Changing a minibinder against a Nitrososphaerota resolvase

The target was a resolvase from Nitrososphaerota.

Target sequence: MMSDEQKAKSSRLRRQRGYNWEDLLVKRFNCVDGWSAFRLGSPSIGLPDVLAVNNDQSSIFVIEAKSGSKTSLSVPPNQIIRCQEWCNTLRAYQKRQVVLAFKFLSKKRIGTDRYRSRTLHEYYKIWDPAIEPSVCVCSYDGDVYTLADKVRTIIPLKDCQMPFQSQLNF

Starting binder sequence: MSRRERRERRDRRLRPLMRIILRDMLDKLMSRPPSDAVGAAIEAVERALRRVDRVDIDDAIEAFQQGARLYARVLEAARQ

A model of the two together, with the target as the first chain:
């Protein structure tokens, strides 16, 4: 039976893991000449996760970040819609893109407190503004689709070429 | 590149972005019916605007985040 102290520690660790992916993205952008980034805030208050800007290129990424140990990661449509709304506000920037950033952790969850090693995968997908937002699922192998009435439908998103190298750790 | 140089580059790129977003938030808040939540959000966004060019970049980001949090709560409340 977990103590109150053990429950509090477990909760802090879960919050730290969620922030780790966002913080890593921010650090990676801030290491590249021309780019700067910062976190907007907690995921629970309806803000995009990260903004990254390059004023010289008149470019901004509005980023939704997902990470986890499962075989798929999903983005609810409201999170895509809020990122589009922020892009629509930022008309001073010529190039404005919603980016979905997926990190599949090297530990795959196979049960309660049970994990198996797997290759770490990172995928960066540009949301196509012509596509009406729906739940967006990315598989461990990088396939992107939506589910409606238990039917998978491919979402043909382009890969985003990030200005940083994905092996940069801090 | 020194820590000071990295901070200066971040300043040049982030402050205009924050200013644009804060002005948009304020315009939208000013068009809404008065309420305690709207008033608190206006105050936080106006404070962030006053600070965006006058304080250290990390403090400016923190003020921006506070304004953004209150703005998001106004939007959430309006949907209910």
């Amino acid at each position: 039976m977990m103590s109150d102290e053990q429950k509090a520690k477990s909760s802090r660790l879960r919050r730290q893991r969620g922030y780790n992916w966002e913080d890593l993205l921010v650090k990676r952008f801030n290491c590249v000449d021309g780019w700067s980034a910062f976190r907007l805030g907690s995921p629970s208050i309806g803000l995009p996760d990260v903004l990254a800007v390059n004023n010289d290129q008149s470019s901004i990424f509005v980023i939704e970040a997902k990470s986890g140990s499962k075989t798929s990661l999903s983005v609810p449509p409201n999170q895509i819609i809020r990122c589009q709304e922020w892009c629509n506000t930022l008309r001073a920037y010529q190039k404005r893109q919603v980016v979905l950033a997926f990190k599949f952790l090297s530990k795959k969850r196979i049960g309660t407190d049970r994990y198996r090693s797997r290759t770490l995968h990172e995928y960066y997908k540009i949301w196509d503004p012509a596509i009406e937002p729906s739940v967006c699922v990315c598989s461990y192998d990088g396939d992107v689709y939506t589910l409606a009435d238990k039917v998978r439908t491919i979402i043909p998103l382009k890969d985003c070429q990030m200005p940083f190298q994905s092996q940069l750790n801090f | 590149m020194s820590r000071r140089e990295r901070r200066e580059r971040r300043d040049r790129r982030l402050r205009p972005l924050m200013r644009i977003i804060l002005r948009d938030m304020l315009d939208k808040l000013m068009s809404r019916p008065p309420s305690d939540a709207v008033g608190a959000a206006i105050e936080a966004v106006e404070r962030a605007l006053r600070r965006v060019d006058r304080v250290d970049i990390d403090d400016a980001i923190e003020a921006f985040q506070q304004g953004a949090r209150l703005y998001a709560r106004v939007l959430e409340a309006a949907r209910q």

All structures and effects on binding described here came from computation, so they are plausible estimates and not measurements.

The first step was I20W/I21L. Against the target, this form was predicted to perform worse than the starting design, which remained the baseline. In the binder's first helix, Ile20 had rested against target Tyr93, and Ile21 against target Trp86 and Leu90. The variant could not be placed reliably on the target. The altered side chains may have fitted this hydrophobic surface poorly, but neither change could be blamed alone.

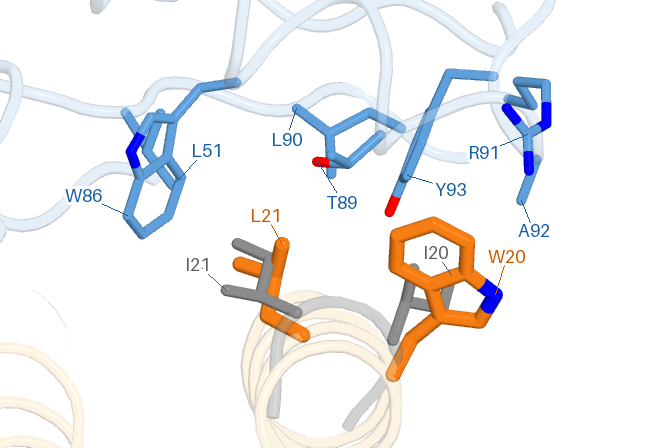
I20W/I21L near target Trp86, Leu90 and Tyr93, with old side chains in gray, new ones in orange and target residues in blue. Here and below, any dashes link polar atoms that lie close in one sampled model; the text follows the consensus of the predictions, so the two can differ.

Introduced into the baseline, L17A produced a gain in predicted binding and was carried forward. Leu17, in the first helix, had lain against target Val53, Ile60 and Tyr93, whereas alanine only grazed Val53, Asn55 and Tyr93. Binder Arg13 gave up a salt bridge to target Asp56 and gained hydrogen bonds to the target backbone at Asn30 and Trp35. Removing the branched side chain may have let the helix settle into a better position.

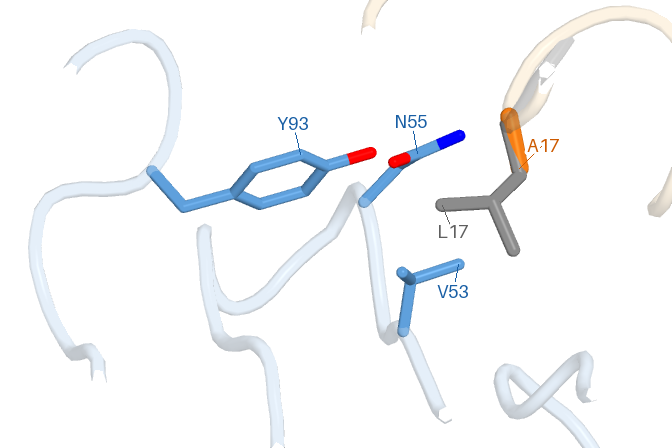
L17A beside target Val53, Asn55 and Tyr93, with the old binder laid onto the new pose.

For R10Y/A72K, the model expected binding to fall steeply, and the pair was dropped. Binder position 10, in the first helix, touched target Asn30 with either side chain. In the third helix, Lys72 kept alanine's contact with target Leu47 and reached Gly46, while binder Arg13 lost its new backbone hydrogen bonds. A long, charged side chain may have been costly against this nonpolar stretch of loop, although its effect was not isolated.

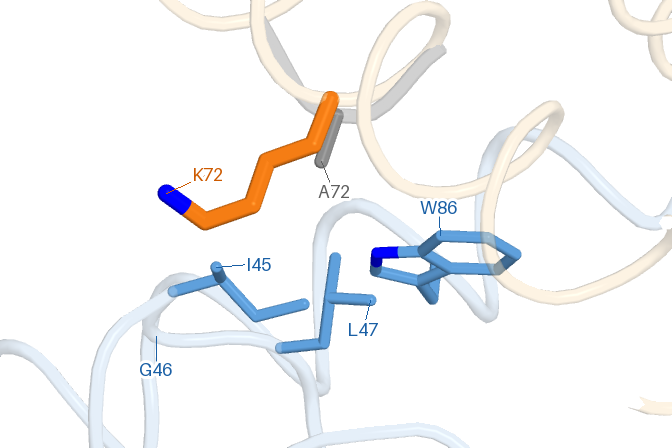
A72K beside target Ile45, Gly46, Leu47 and Trp86.

With L14Q, predicted affinity went sharply up, and this variant became the baseline. Leu14, in the first helix, had touched target Ser36 and Phe38, and glutamine kept only the Phe38 contact. Binder Arg13 gained a salt bridge to target Asp33 and binder Ile61 met target Phe38, while some packing elsewhere was lost. A polar side chain may have better suited this partly polar strand, but the contacts did not fully explain so large a gain.

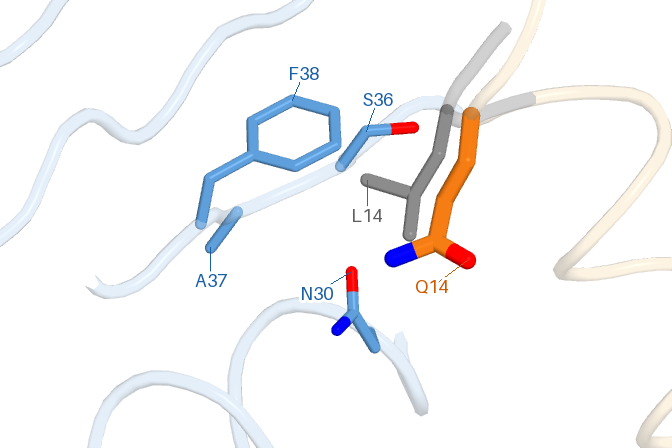
L14Q beside target Asn30, Ser36, Ala37 and Phe38.

The D24Y form was predicted to perform far worse than the baseline and was set aside. Asp24, in the first helix, had sat against target Leu90 and Ala92 and formed a hydrogen bond to the backbone of Arg91. Tyrosine lay against target Arg91 and Ala92 without that bond. The short carboxylate probably suited this loop because it could accept a backbone hydrogen bond at close range.

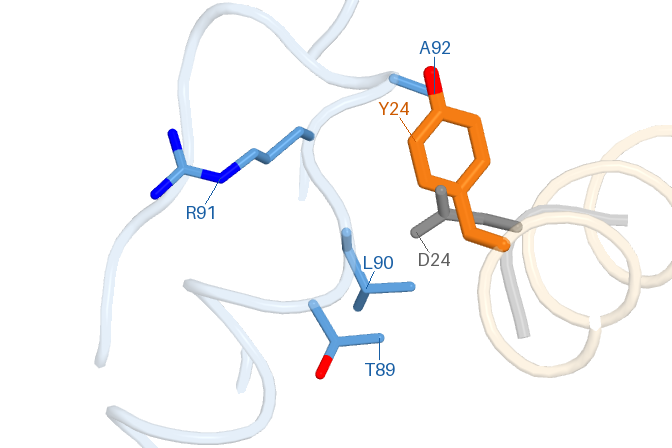
D24Y beside target Thr89, Leu90, Arg91 and Ala92.

Placed in the baseline, A72L produced a large loss in modelled binding and was not kept. Alanine had touched target Leu47, and leucine extended to Pro48 and Trp86 as well. However, binder Tyr71 and Leu75 both lost their packing against target Trp86. Together with the earlier lysine variant, this suggested that the third helix needed a small residue here to sit properly.

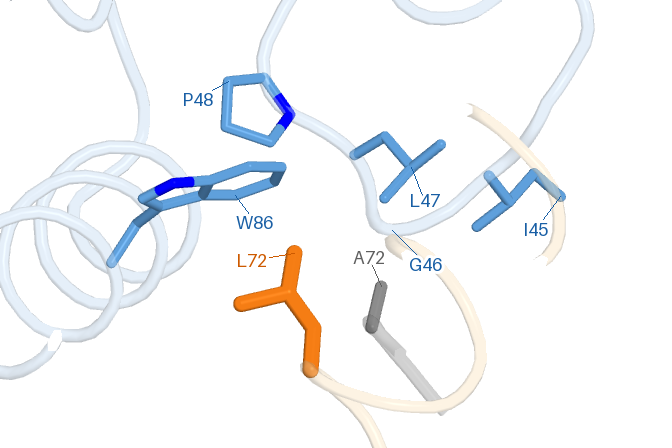
A72L beside target Gly46, Leu47, Pro48 and Trp86.

For R9K/L75H, the model expected binding to hold, and the baseline stayed. In the first helix, Arg9 had no stable partner, while lysine formed a salt bridge with target Asp33. In the third, Leu75 had leaned on target Glu85 and Trp86, while histidine only brushed Thr89. Either both changes mattered little or their effects cancelled.

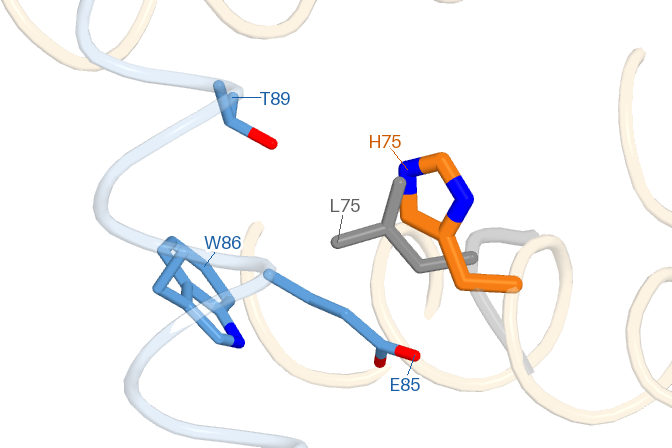
L75H beside target Glu85, Trp86 and Thr89.

A17W sent predicted affinity sharply down, so alanine stayed. Binder Ala17 by then touched target Phe38. Tryptophan spread across target Ala37, Phe38, Leu51 and Val53 and formed a hydrogen bond to Ser36. Its binder neighbors lost contacts, however: Arg13 with target Ser36, Gln14 with Phe38, and Ile21 with Tyr93. The large ring probably made room for itself at the expense of the rest of the helix.

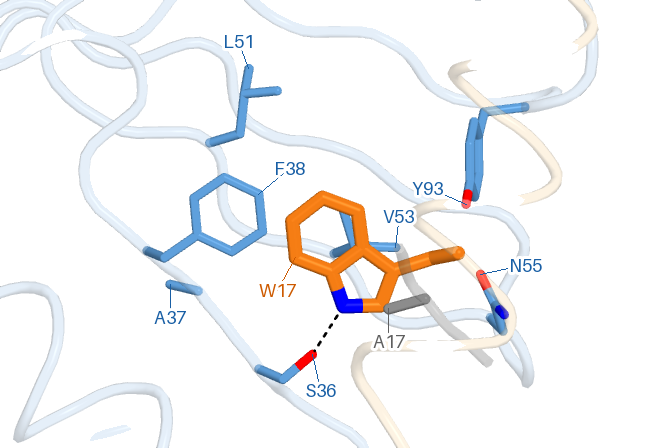
A17W among target Ser36, Ala37, Phe38, Leu51 and Val53.

Against the target, the A68S/Y71N form was predicted to fare far worse than the baseline, and it was discarded. In the third helix, Ala68 had lightly touched target Leu40, Leu47 and Trp86, while Tyr71 had lain against Trp86 and formed a hydrogen bond to Thr89. No reliable bound arrangement emerged for the variant. Adding a hydroxyl in hydrophobic surroundings, removing the aromatic ring, or both could have been responsible.

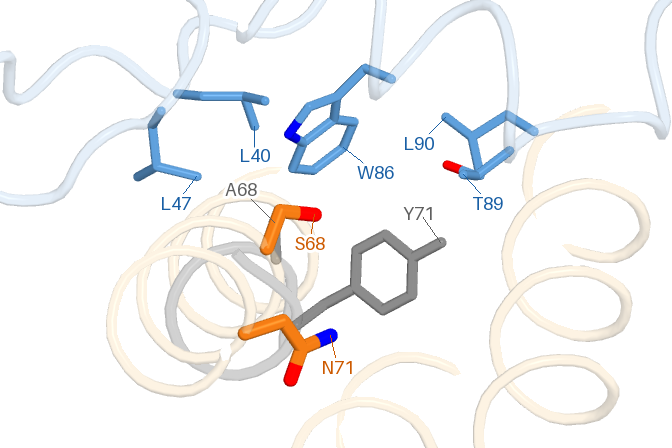
A68S/Y71N laid onto the earlier design's pose, near target Leu40, Leu47, Trp86 and Thr89.

Introducing L75H/R79Y produced no net change in predicted binding, and the baseline stood. Binder Leu75 had contacted target Glu85 and Trp86, and binder Arg79 had formed a salt bridge with Glu85. Both replacements merely skimmed that glutamate. This end of the third helix seemed to contribute little, perhaps because exposed salt bridges compete with water.

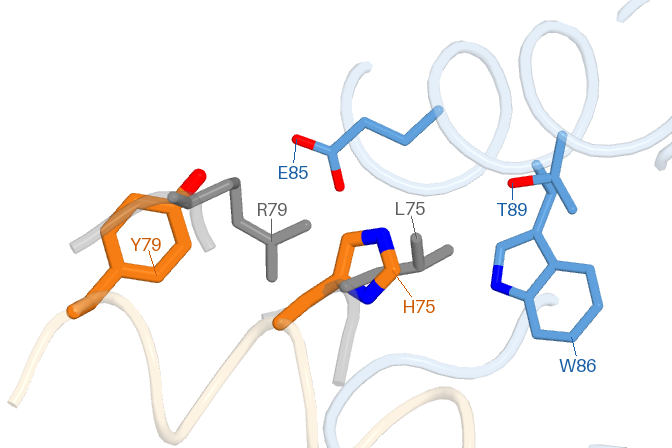
L75H/R79Y beside target Glu85, Trp86 and Thr89.

For M18F, the model expected a large fall in binding, so methionine was retained. Both side chains reached from the first helix to target Phe38. With phenylalanine, binder Arg13 lost its links to target Asp33 and Ser36, and binder Gln14 left Phe38, although other contacts formed. Flexible methionine may have fitted around the target's ring in a way that a second rigid ring could not.

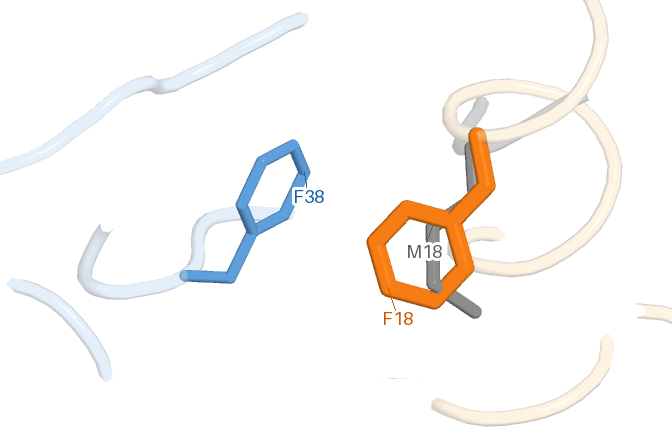
M18F beside target Phe38.

With R9A/I61V, predicted affinity was flat, and neither change was adopted. Binder position 9 had no lasting contact before or after. In the third helix, valine preserved isoleucine's contact with target Phe38, which suggested that a slightly shorter hydrophobic side chain was sufficient there.

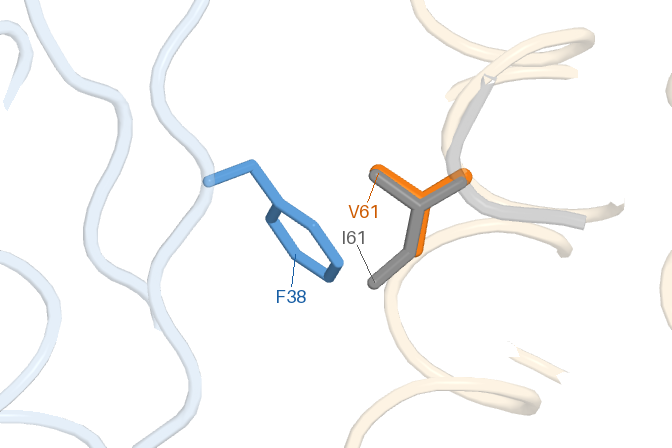
I61V beside target Phe38.

The M25L/K28D form was predicted to perform better than the baseline and replaced it. Both first-helix positions kept their partners, with residue 25 on target Trp86 and residue 28 on target Thr89. Lys28 had also held a positive charge near target Arg91, a likely repulsion that aspartate removed. Binder Ile21 shifted from target Tyr93 to Leu90, and binder Ala68 settled against target Trp86. Charge relief and altered packing were both plausible causes, and this step did not separate them.

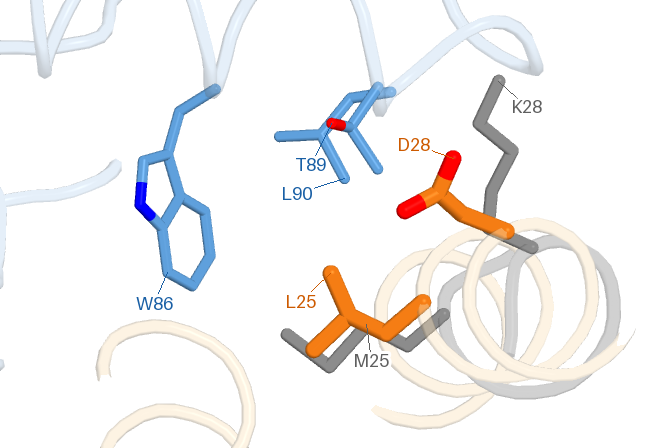
M25L/K28D beside target Trp86, Thr89 and Leu90.

Added to this baseline, L75T left predicted binding about the same and was not carried forward. Leucine had rested on target Trp86, whereas threonine scarcely reached Glu85. As a single change, it gave more direct evidence than the histidine pairs that binder position 75 was tolerant.

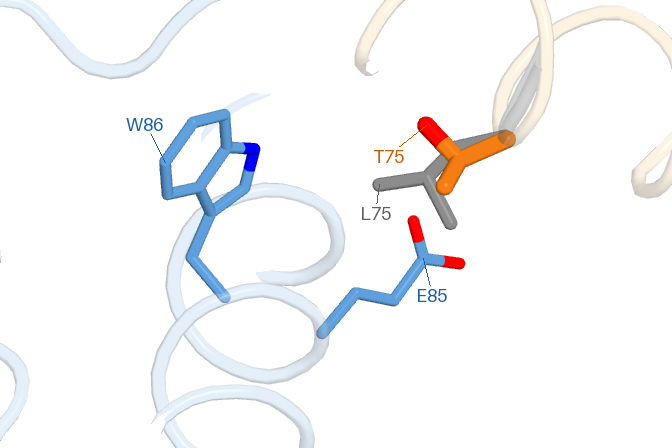
L75T beside target Glu85 and Trp86.

For A17H, the model expected binding to hold, and alanine was kept. Histidine retained the contact with target Phe38, added Trp35, Ser36, Val53 and Asn55, and formed hydrogen bonds to Ser36 and the Asn55 backbone. Those bonds may only have repaid the cost of burying a polar ring. Since histidine matched alanine while leucine and tryptophan had trailed it in earlier baselines, shape and polarity seemed to matter here along with size.

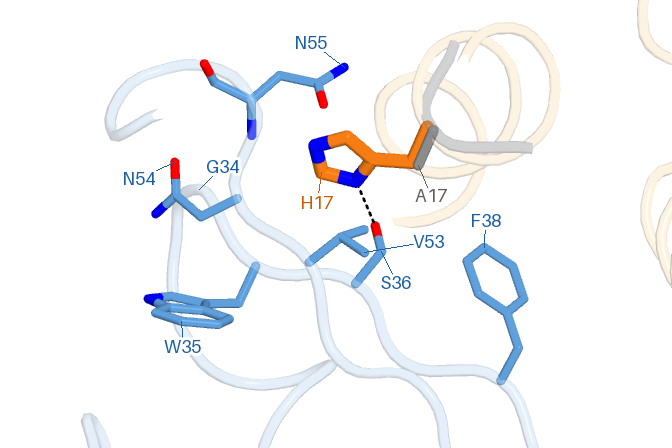
A17H among target Trp35, Ser36, Phe38, Val53 and Asn55.

The best design overall carried L14Q/L17A/M25L/K28D. It was predicted to bind far better than the start, with a confidently modelled interface.

Final binder sequence: MSRRERRERRDRRQRPAMRIILRDLLDDLMSRPPSDAVGAAIEAVERALRRVDRVDIDDAIEAFQQGARLYARVLEAARQ

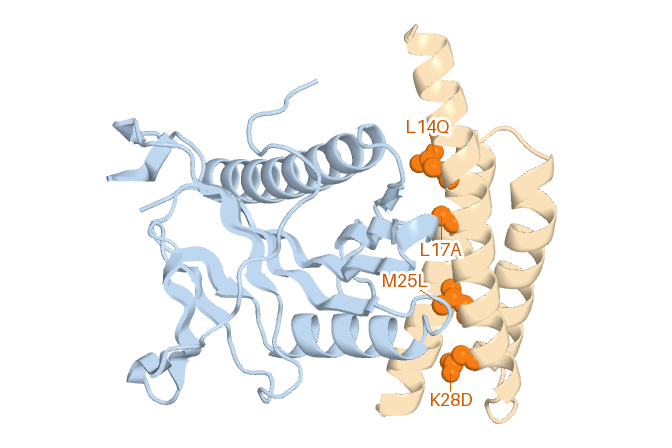
The final complex, with the target in pale blue, the binder in pale orange and side chains that differ from the start as orange spheres.

The predictions favored a binder whose first and third helices covered target Phe38 and Trp86, largely with hydrophobic side chains. Phe38 was met by binder Gln14, Ala17, Met18, Ile61 and Phe64. Here the preferences were glutamine over leucine at 14, alanine or histidine at 17, and methionine over phenylalanine at 18. Around target Trp86 and Leu90, the favored binder had aliphatic Ile21 and Leu25, small Ala68 and Ala72, and aromatic Tyr71, although of these only position 72 was changed alone.

At the polar edges, the predictions favored keeping binder Arg13 and Asp24 bonded to the target backbone, and possibly avoiding positive charge near target Arg91. Binder positions 9, 75 and 79 appeared tolerant. The clearest things to avoid were tryptophan at 17, phenylalanine at 18, tyrosine at 24 and added bulk at 72, each of which still touched the target but came with the loss of existing contacts and much weaker predicted binding.